Nanobody mutations against a Porphyromonas DUF4348 protein

A methionine closes the target chain, its flexible, oily side chain lying in a site made of strands and loops. The target is a DUF4348 domain-containing protein from Porphyromonas, possibly just one domain of it, and the binder is a nanobody.

Target sequence: MRHFLFFGLFLSILFAACNKNNVEEFDLFMKQFNEDLSFQKSRVIFPLKYEGYDIETDSLMLQEIPEEEWEEVDLSWDPSYKTRETDAYDREIIERKDTTIVHFQGVNNGINLEAVFVCKEGKWFLLHLSDRSM

Starting nanobody: QVQLVESGGGLVQAGGSLRLSCAASGFTFGIYAMHWYRQAPGKEREWVAAIRSGSGITHYADSVKGRFTISRDNAKNTVYLQMNSLKPEDTAVYYCNVLVKPGYFRYEDYWGQGTQVTVSA

Computed backbone of the complex, before any changes:
């Protein structure tokens, strides 16, 4: 009995998946992101999703920031930020396969900020900023 | 320059009342939430109450709910804390606070010099 073996040469188009072996280190990315402002802008997904309270309604509102309205951010943190006299906050980083969440929680103040990064083709990009500060 | 000045503190017997005021200047008062904090001797500063700018929605720490009321008068650039049914554990320096937002993810944290509240048994 002759078996018809369809050897389709599967040219597997391997998209650069985001995993430990194929992605830039998040800590090194964040350092460059905070230190090089043109690099920062190049790593934002526009329109940027921005969540914040609307002044008039006091409701949490999702907005979209187009590239032409981009303003630089500073997401840097070191342990001195936790104990400084004013604007003290702690940082929590939650890492998942394709997503990293950076959360800043005020120490004895109302700061509550979140930045969501997604991995695309081995590179980190800012997708979403949330400001729930009181 | 931002300035917050608290007043209205003093000595009061347990069960009594006080009204604190915080006069604010140097920023656009009407668009920022305002806060009260307190610090008892030897303890860390703790949050007491907040009032939002537009809606006027108020929030309170569990330890003061039902006894304290925060309010604001945007025409006078002033925030108030009405403190009723005072207890000795309410004894602290009370501070007015604002987080001014000059940009998207930028905050400047300002404090008054505080006003002493002492509740005697």
């Amino acid at each position: 009995m002759r078996h018809f073996l369809f050897f389709g040469l599967f040219l597997s188009i391997l998209f650069a998946a985001c995993n430990k072996n194929n992605v830039e280190e998040f800590d090194l990315f964040m350092k460059q992101f905070n230190e090089d402002l043109s690099f920062q802008k190049s790593r934002v997904i526009f329109p940027l999703k921005y969540e914040g309270y609307d002044i008039e309604t006091d409701s949490l509102m999702l907005q979209e920031i187009p590239e032409e309205e981009w303003e630089e951010v500073d997401l840097s943190w070191d342990p001195s930020y936790k104990t400084r006299e004013t604007d003290a906050y702690d940082r929590e980083i939650i890492e998942r396969k394709d997503t990293t969440i950076v959360h800043f929680q005020g120490v004895n103040n109302g700061i509550n900020l979140e930045a969501v990064f997604v991995c695309k083709e081995g590179k980190w990009f800012l997708l979403h900023l949330s400001d729930r500060s009181m | 320059q931002v300035q917050l000045v608290e007043s209205g503190g003093g000595l009061v017997q347990a069960g009594g009342s006080l009204r604190l005021s915080c006069a604010a200047s140097g920023f656009t008062f009407g668009i920022y939430a305002m806060h009260w904090y307190r610090q008892a001797p030897g303890k860390e500063r703790e949050w007491v109450a907040a009032i939002r700018s537009g809606s006027g929605i108020t929030h309170y720490a569990d330890s003061v709910k039902g006894r304290f009321t925060i309010s604001r008068d945007n025409a006078k650039n002033t925030v108030y804390l009405q403190m009723n049914s005072l207890k000795p554990e309410d004894t602290a320096v009370y501070y007015c606070n604002v987080l001014v937002k000059p940009g998207y993810f930028r905050y400047e944290d300002y404090w008054g010099q505080g006003t002493q509240v002492t509740v005697s048994a």

Every structure and outcome here is computed, and none has been checked by experiment. Positions run sequentially along each chain, without antibody numbering. All mutations are in the binder, and each design is compared with the parent sequence, meaning the best so far.

1. Q: After S to T at position 55 in CDR2, is the binder predicted to attach better than before?

A: Yes, it attaches better, and this becomes the parent sequence. The starting nanobody has no reliable placement, whereas T55 rests against target T57 and D58, hydrogen bonding to D58 through both backbone and side chain. Threonine keeps the hydroxyl and adds a methyl, which may steady the loop.

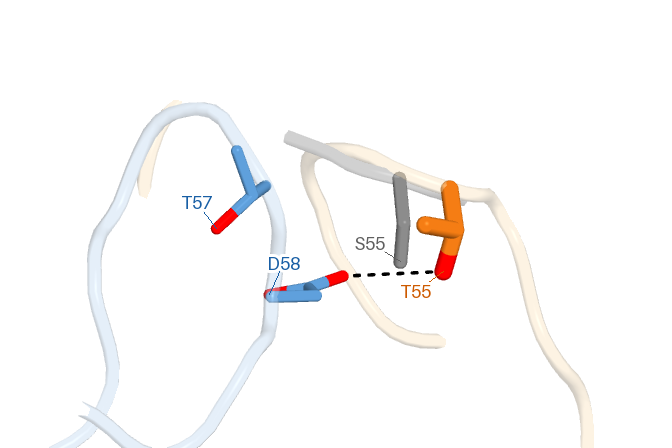
S to T at position 55 beside target T57 and D58, with the old side chain gray, the new one orange and target residues blue. Only one of the repeated predictions is pictured each time, with dashes for its possible hydrogen bonds; a bond that most other predictions lack is treated as absent in the text.

2. Q: Is predicted binding better after S to P at position 53 in CDR2 and Y to I at position 104 in CDR3, or not?

A: Far better, and both carry forward. S53 only grazes target I55 and D58, while P53 settles against D58, perhaps stiffening the loop. I104 trades the tyrosine's contacts with target Y50, I65 and E71 for hydrophobic V73. Binder L99 also reaches target M134, the terminal methionine. Neither mutation can take sole credit.

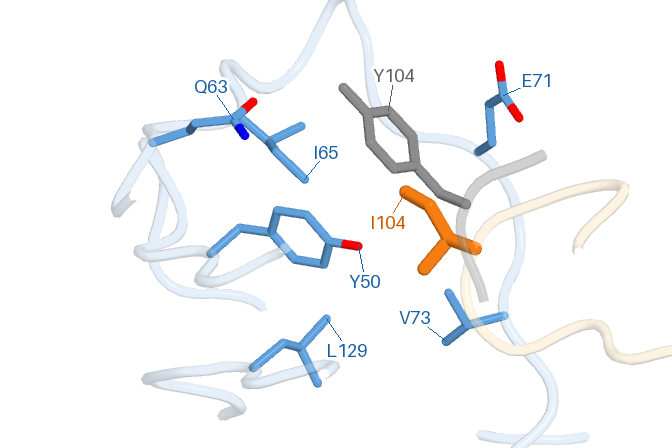
Y to I at position 104, with target Y50, I65, E71 and V73.

3. Q: If we swap G to K at position 103 in CDR3, does the modelled hold on the target change?

A: Not really, so the parent sequence stays. The glycine has no lasting contact; the lysine hydrogen bonds to the backbone of target E72, and binder K101 to target Y50. Such bonds may gain little over bonds to water.

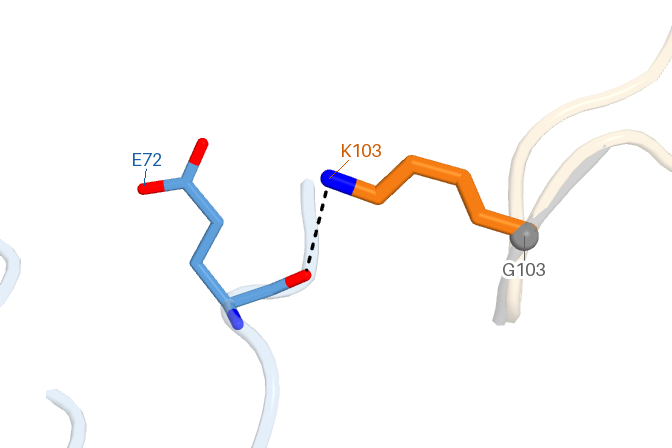
G to K at position 103, beside target E72.

4. Q: After G to F at position 54 and I to L at position 104, does predicted binding go down?

A: Yes, steeply, and both are dropped. In the parent sequence, the G54 backbone bonds to target D58 and I104 touches target V73. The variant cannot be placed reliably, so contacts cannot tell us which mutation is responsible.

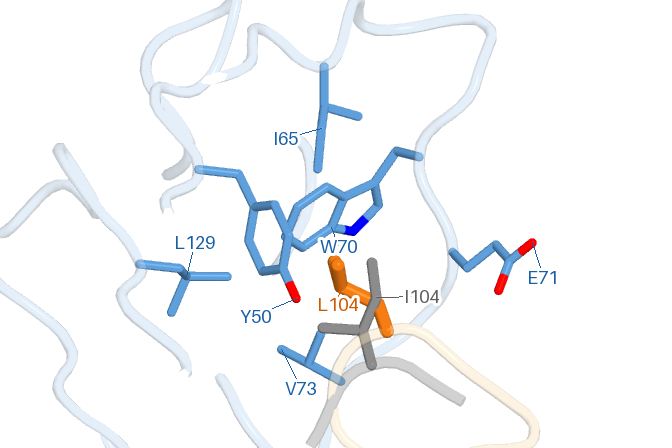
I to L at position 104, among target Y50, I65, E71 and V73.

5. Q: With R to K at position 52 and G to S at position 54, do we predict better attachment?

A: No, it attaches far less well, and neither is kept. K52 still touches target D58 and M134 but loses the arginine's salt bridge to D58 and its contact with target Y53. S54 keeps the backbone bond to D58 and adds a bond to the target's I55 backbone. Losing arginine's broad, flat charged group is a plausible cause, though it is not isolated.

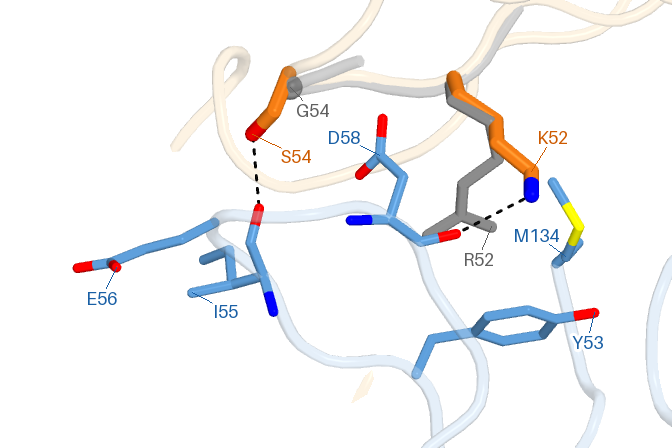
R to K at position 52 and G to S at position 54, with target Y53, I55, D58 and M134.

6. Q: Is computed binding better after P to T at position 53 and Y to L at position 107 in CDR3, or not?

A: It is far worse, and the parent sequence stands. T53 loses the proline's contact with target D58, and binder G54 and T55 lose their bonds to it. L107 touches target I111, L113 and S133 but lacks the hydroxyl for the tyrosine's bonds to D131 and S133. Either loop could account for the fall.

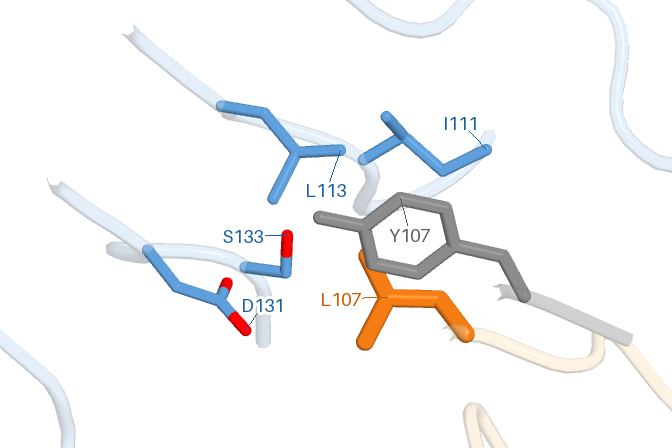
Y to L at position 107, with target I111, L113, D131 and S133.

7. Q: If we swap G to L at position 56 in CDR2 and F to V at position 105 in CDR3, is the predicted hold any different?

A: Yes, it holds on better, and this is the new parent sequence. Position 56 only brushes target D58 either way. V105 keeps target L75 and L113, exchanging V73 and L129 for F104. Binder K101 gains target D131, and binder D109 gains target T86 and a bond to the D87 backbone. The smaller hydrophobic residue may seat CDR3 better, although the mutations arrive together.

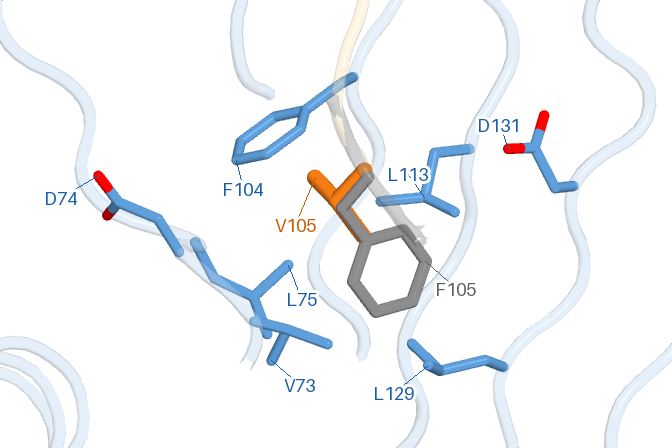
F to V at position 105, among target V73, L75, F104, L113 and L129.

8. Q: After G to V at position 54 and V to F at position 105, does modelled binding fall?

A: Yes, a long way, so we keep neither. V54 retains the backbone bond to target D58. F105 regains target V73 and L129 but loses F104, while binder A33, R52 and L99 all leave target M134. This suggests that one or both larger residues shift the binder off the methionine.

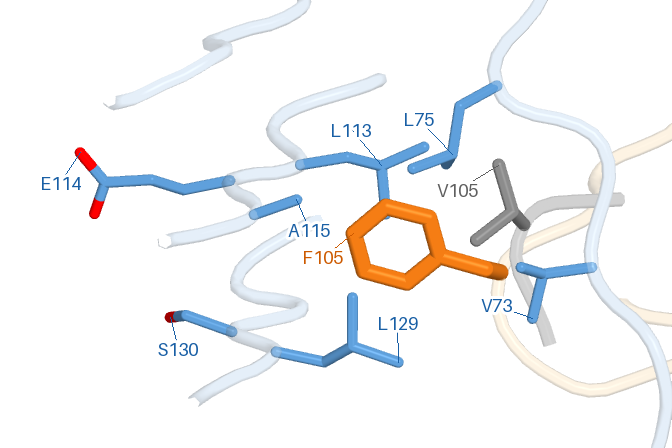
V to F at position 105, with target V73, L75, L113 and L129.

9. Q: Does P to I at position 53, with D to E at position 109 in CDR3, give better predicted attachment?

A: No, far poorer, and both are discarded. In the parent sequence, P53 meets target D58, while D109 touches target T86 and N109 and hydrogen bonds with D87 despite their like charges. The variant has no trustworthy placement, leaving the cause open.

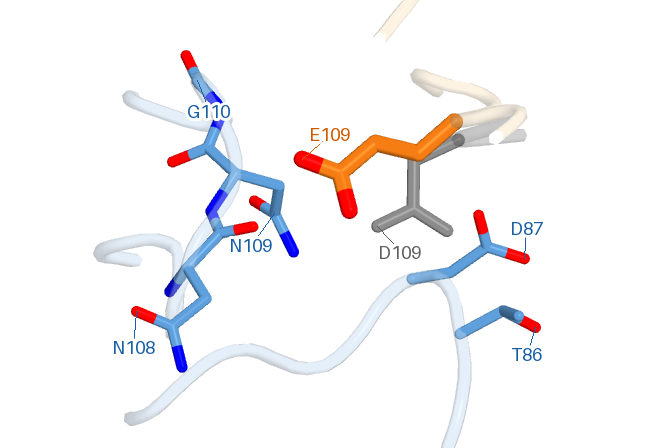
D to E at position 109, laid onto the parent sequence's pose near target T86, D87 and N109.

10. Q: Is predicted binding better after R to F at position 52 and H to G at position 59 in CDR2, or not?

A: It is much worse, with no dependable docking, and the parent sequence stays. H59 only skims target M134, but R52 touches target Y53, D58 and M134. Phenylalanine cannot form its salt bridge to D58, making that mutation the likelier suspect.

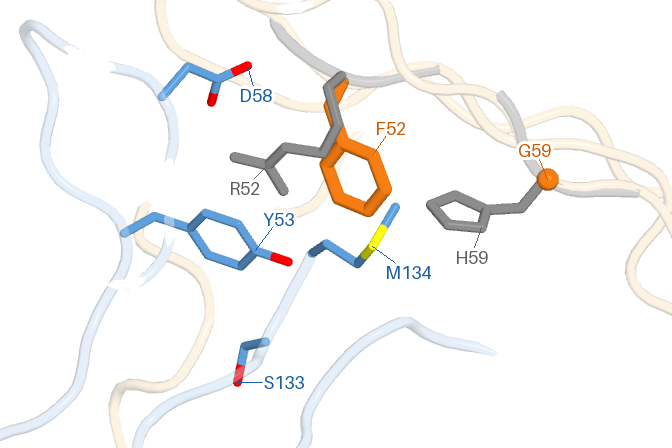
R to F at position 52 and H to G at position 59, laid onto the parent sequence's pose near target Y53, D58 and M134.

11. Q: If we swap L to Q at position 99 in CDR3, does the computed hold change?

A: Yes, it weakens greatly, so leucine stays. L99 nestles against target G110, I111 and M134, whereas Q99 merely grazes D87 and I111. Binder A33 also loses M134, and framework Y37 loses its bond to the target's N109 backbone. A polar amide seems ill suited to this oily patch.

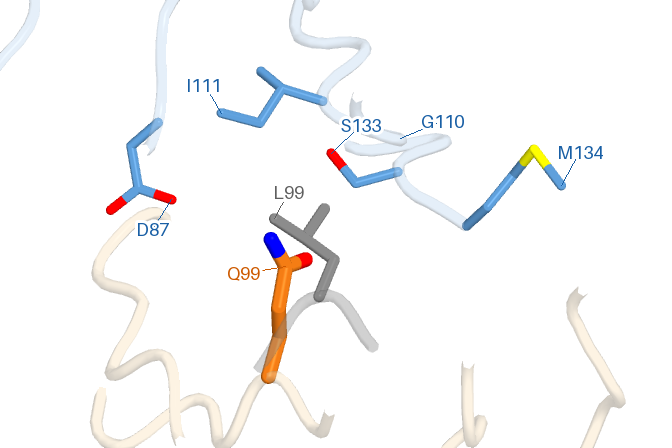
L to Q at position 99, with target D87, G110, I111 and M134.

12. Q: After I to L at position 31 in CDR1 and Y to E at position 107, does predicted binding go down?

A: Yes, sharply, with no reliable placement, and neither is kept. I31 hardly meets target I55, while Y107 lies against target I111, D131 and S133. Glutamate would remove the ring and put negative charge near D131, a likely but unseparated cause.

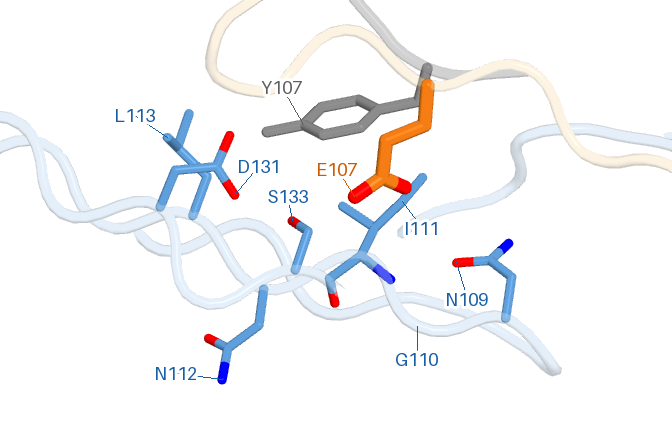
Y to E at position 107, laid onto the parent sequence's pose near target I111, D131 and S133.

13. Q: With G to R at position 54 and I to R at position 104, is the binder expected to attach better?

A: No, about as before, so the parent sequence remains. R54 keeps the backbone bond to target D58 and touches E56. R104 leaves target V73 for Y50, I65 and a salt bridge with E71, while binder V105 loses target L75 and F104. Gains may offset losses, with acidic neighbours accommodating both arginines.

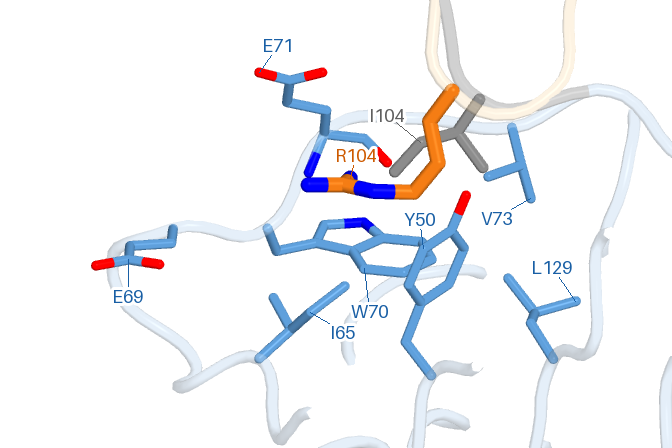
I to R at position 104, with target Y50, I65, E71 and V73.

14. Q: Is modelled binding better after Y to L at position 107 alone, or not?

A: It is far worse, so tyrosine stays. L107 touches target I111 and L113 but loses S133 and the hydrogen bond to D131. Binder A33 and R52 also lose target M134. This mutation suffices for a large fall, suggesting that hydrophobicity alone cannot replace the ring and hydroxyl.

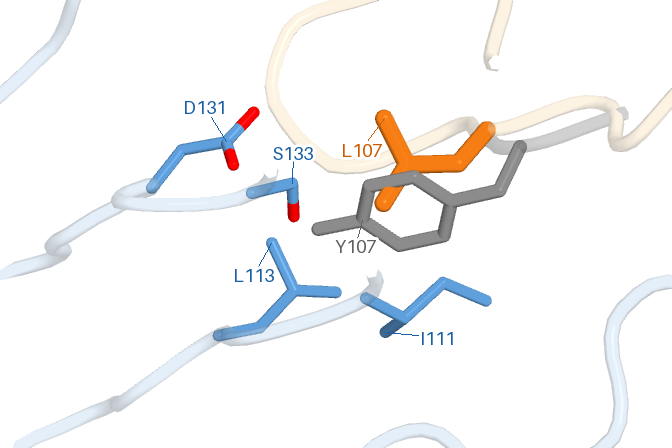
Y to L at position 107, among target I111, L113, D131 and S133.

15. Q: If we swap V to K at position 105, does the predicted hold differ?

A: Yes, it loses hold, and valine stays. K105 still touches target L75, F104 and L113, adding bonds to Y89 and the D74 and S76 backbones. These apparently fail to repay the cost of bringing a charge into hydrophobic surroundings.

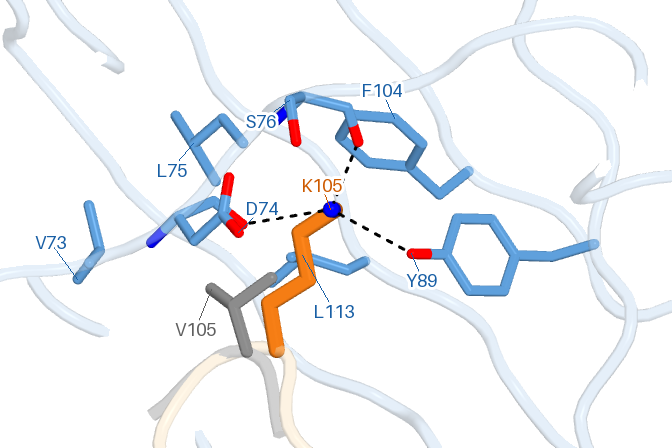
V to K at position 105, with target D74, L75, S76, Y89, F104 and L113.

16. Q: After E to R at position 108 in CDR3, does computed binding go down?

A: No, it stays level, and the parent sequence is retained. A backbone hydrogen bond to target D87 gives way to a salt bridge with the same residue, apparently an even trade.

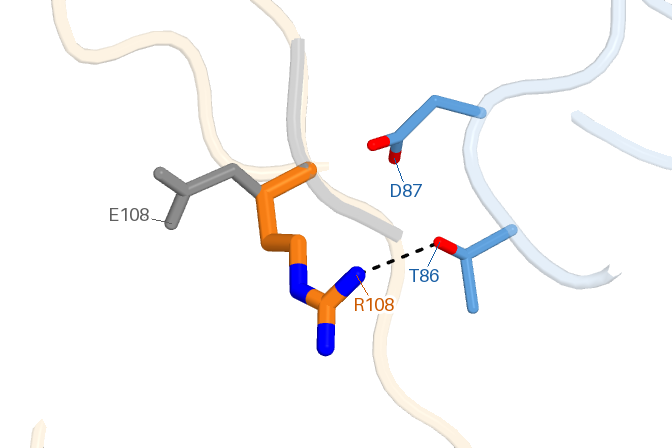
E to R at position 108, beside target T86 and D87.

The best overall is design 7, with a confidently modelled interface and far better predicted binding than the start. It carries S to P at position 53, S to T at 55, G to L at 56, Y to I at 104 and F to V at 105.

Final nanobody: QVQLVESGGGLVQAGGSLRLSCAASGFTFGIYAMHWYRQAPGKEREWVAAIRPGTLITHYADSVKGRFTISRDNAKNTVYLQMNSLKPEDTAVYYCNVLVKPGIVRYEDYWGQGTQVTVSA

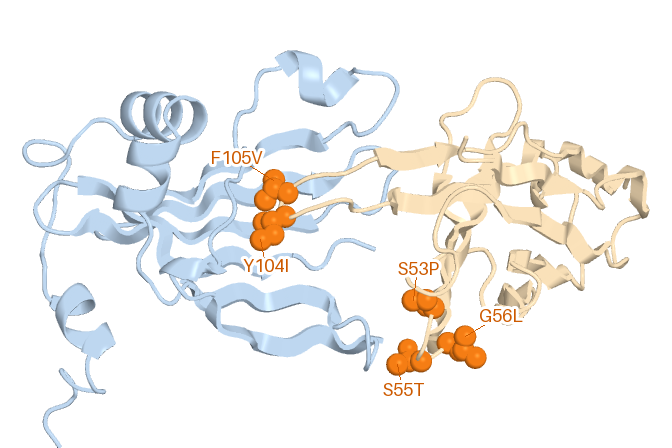
The final complex, with the target pale blue, the binder pale orange and side chains that differ from the start as orange spheres.

So what does this target want? Around its D58, the predictions favor binder R52 for a salt bridge, P53 for close contact, and hydrogen bonds from T55 and the G54 backbone. They favor keeping its M134 surrounded by binder A33, H35, R52 and a hydrophobic L99. In CDR3, they favor a small hydrophobic residue at 105, against target L75, F104 and L113, and tyrosine at 107, lying on target I111 and bonding to D131. Binder K101 also pairs with D131, while binder Y37 and D109 meet the target loops around N109 and D87.

The predictions argue against glutamine at 99, lysine at 105 and leucine at 107, and, less directly, against replacing R52 or P53. Basic residues at 103, at 108, or at 54 and 104 together are tolerated without gain. Avoid adding polar contacts at the expense of a hydrophobic fit.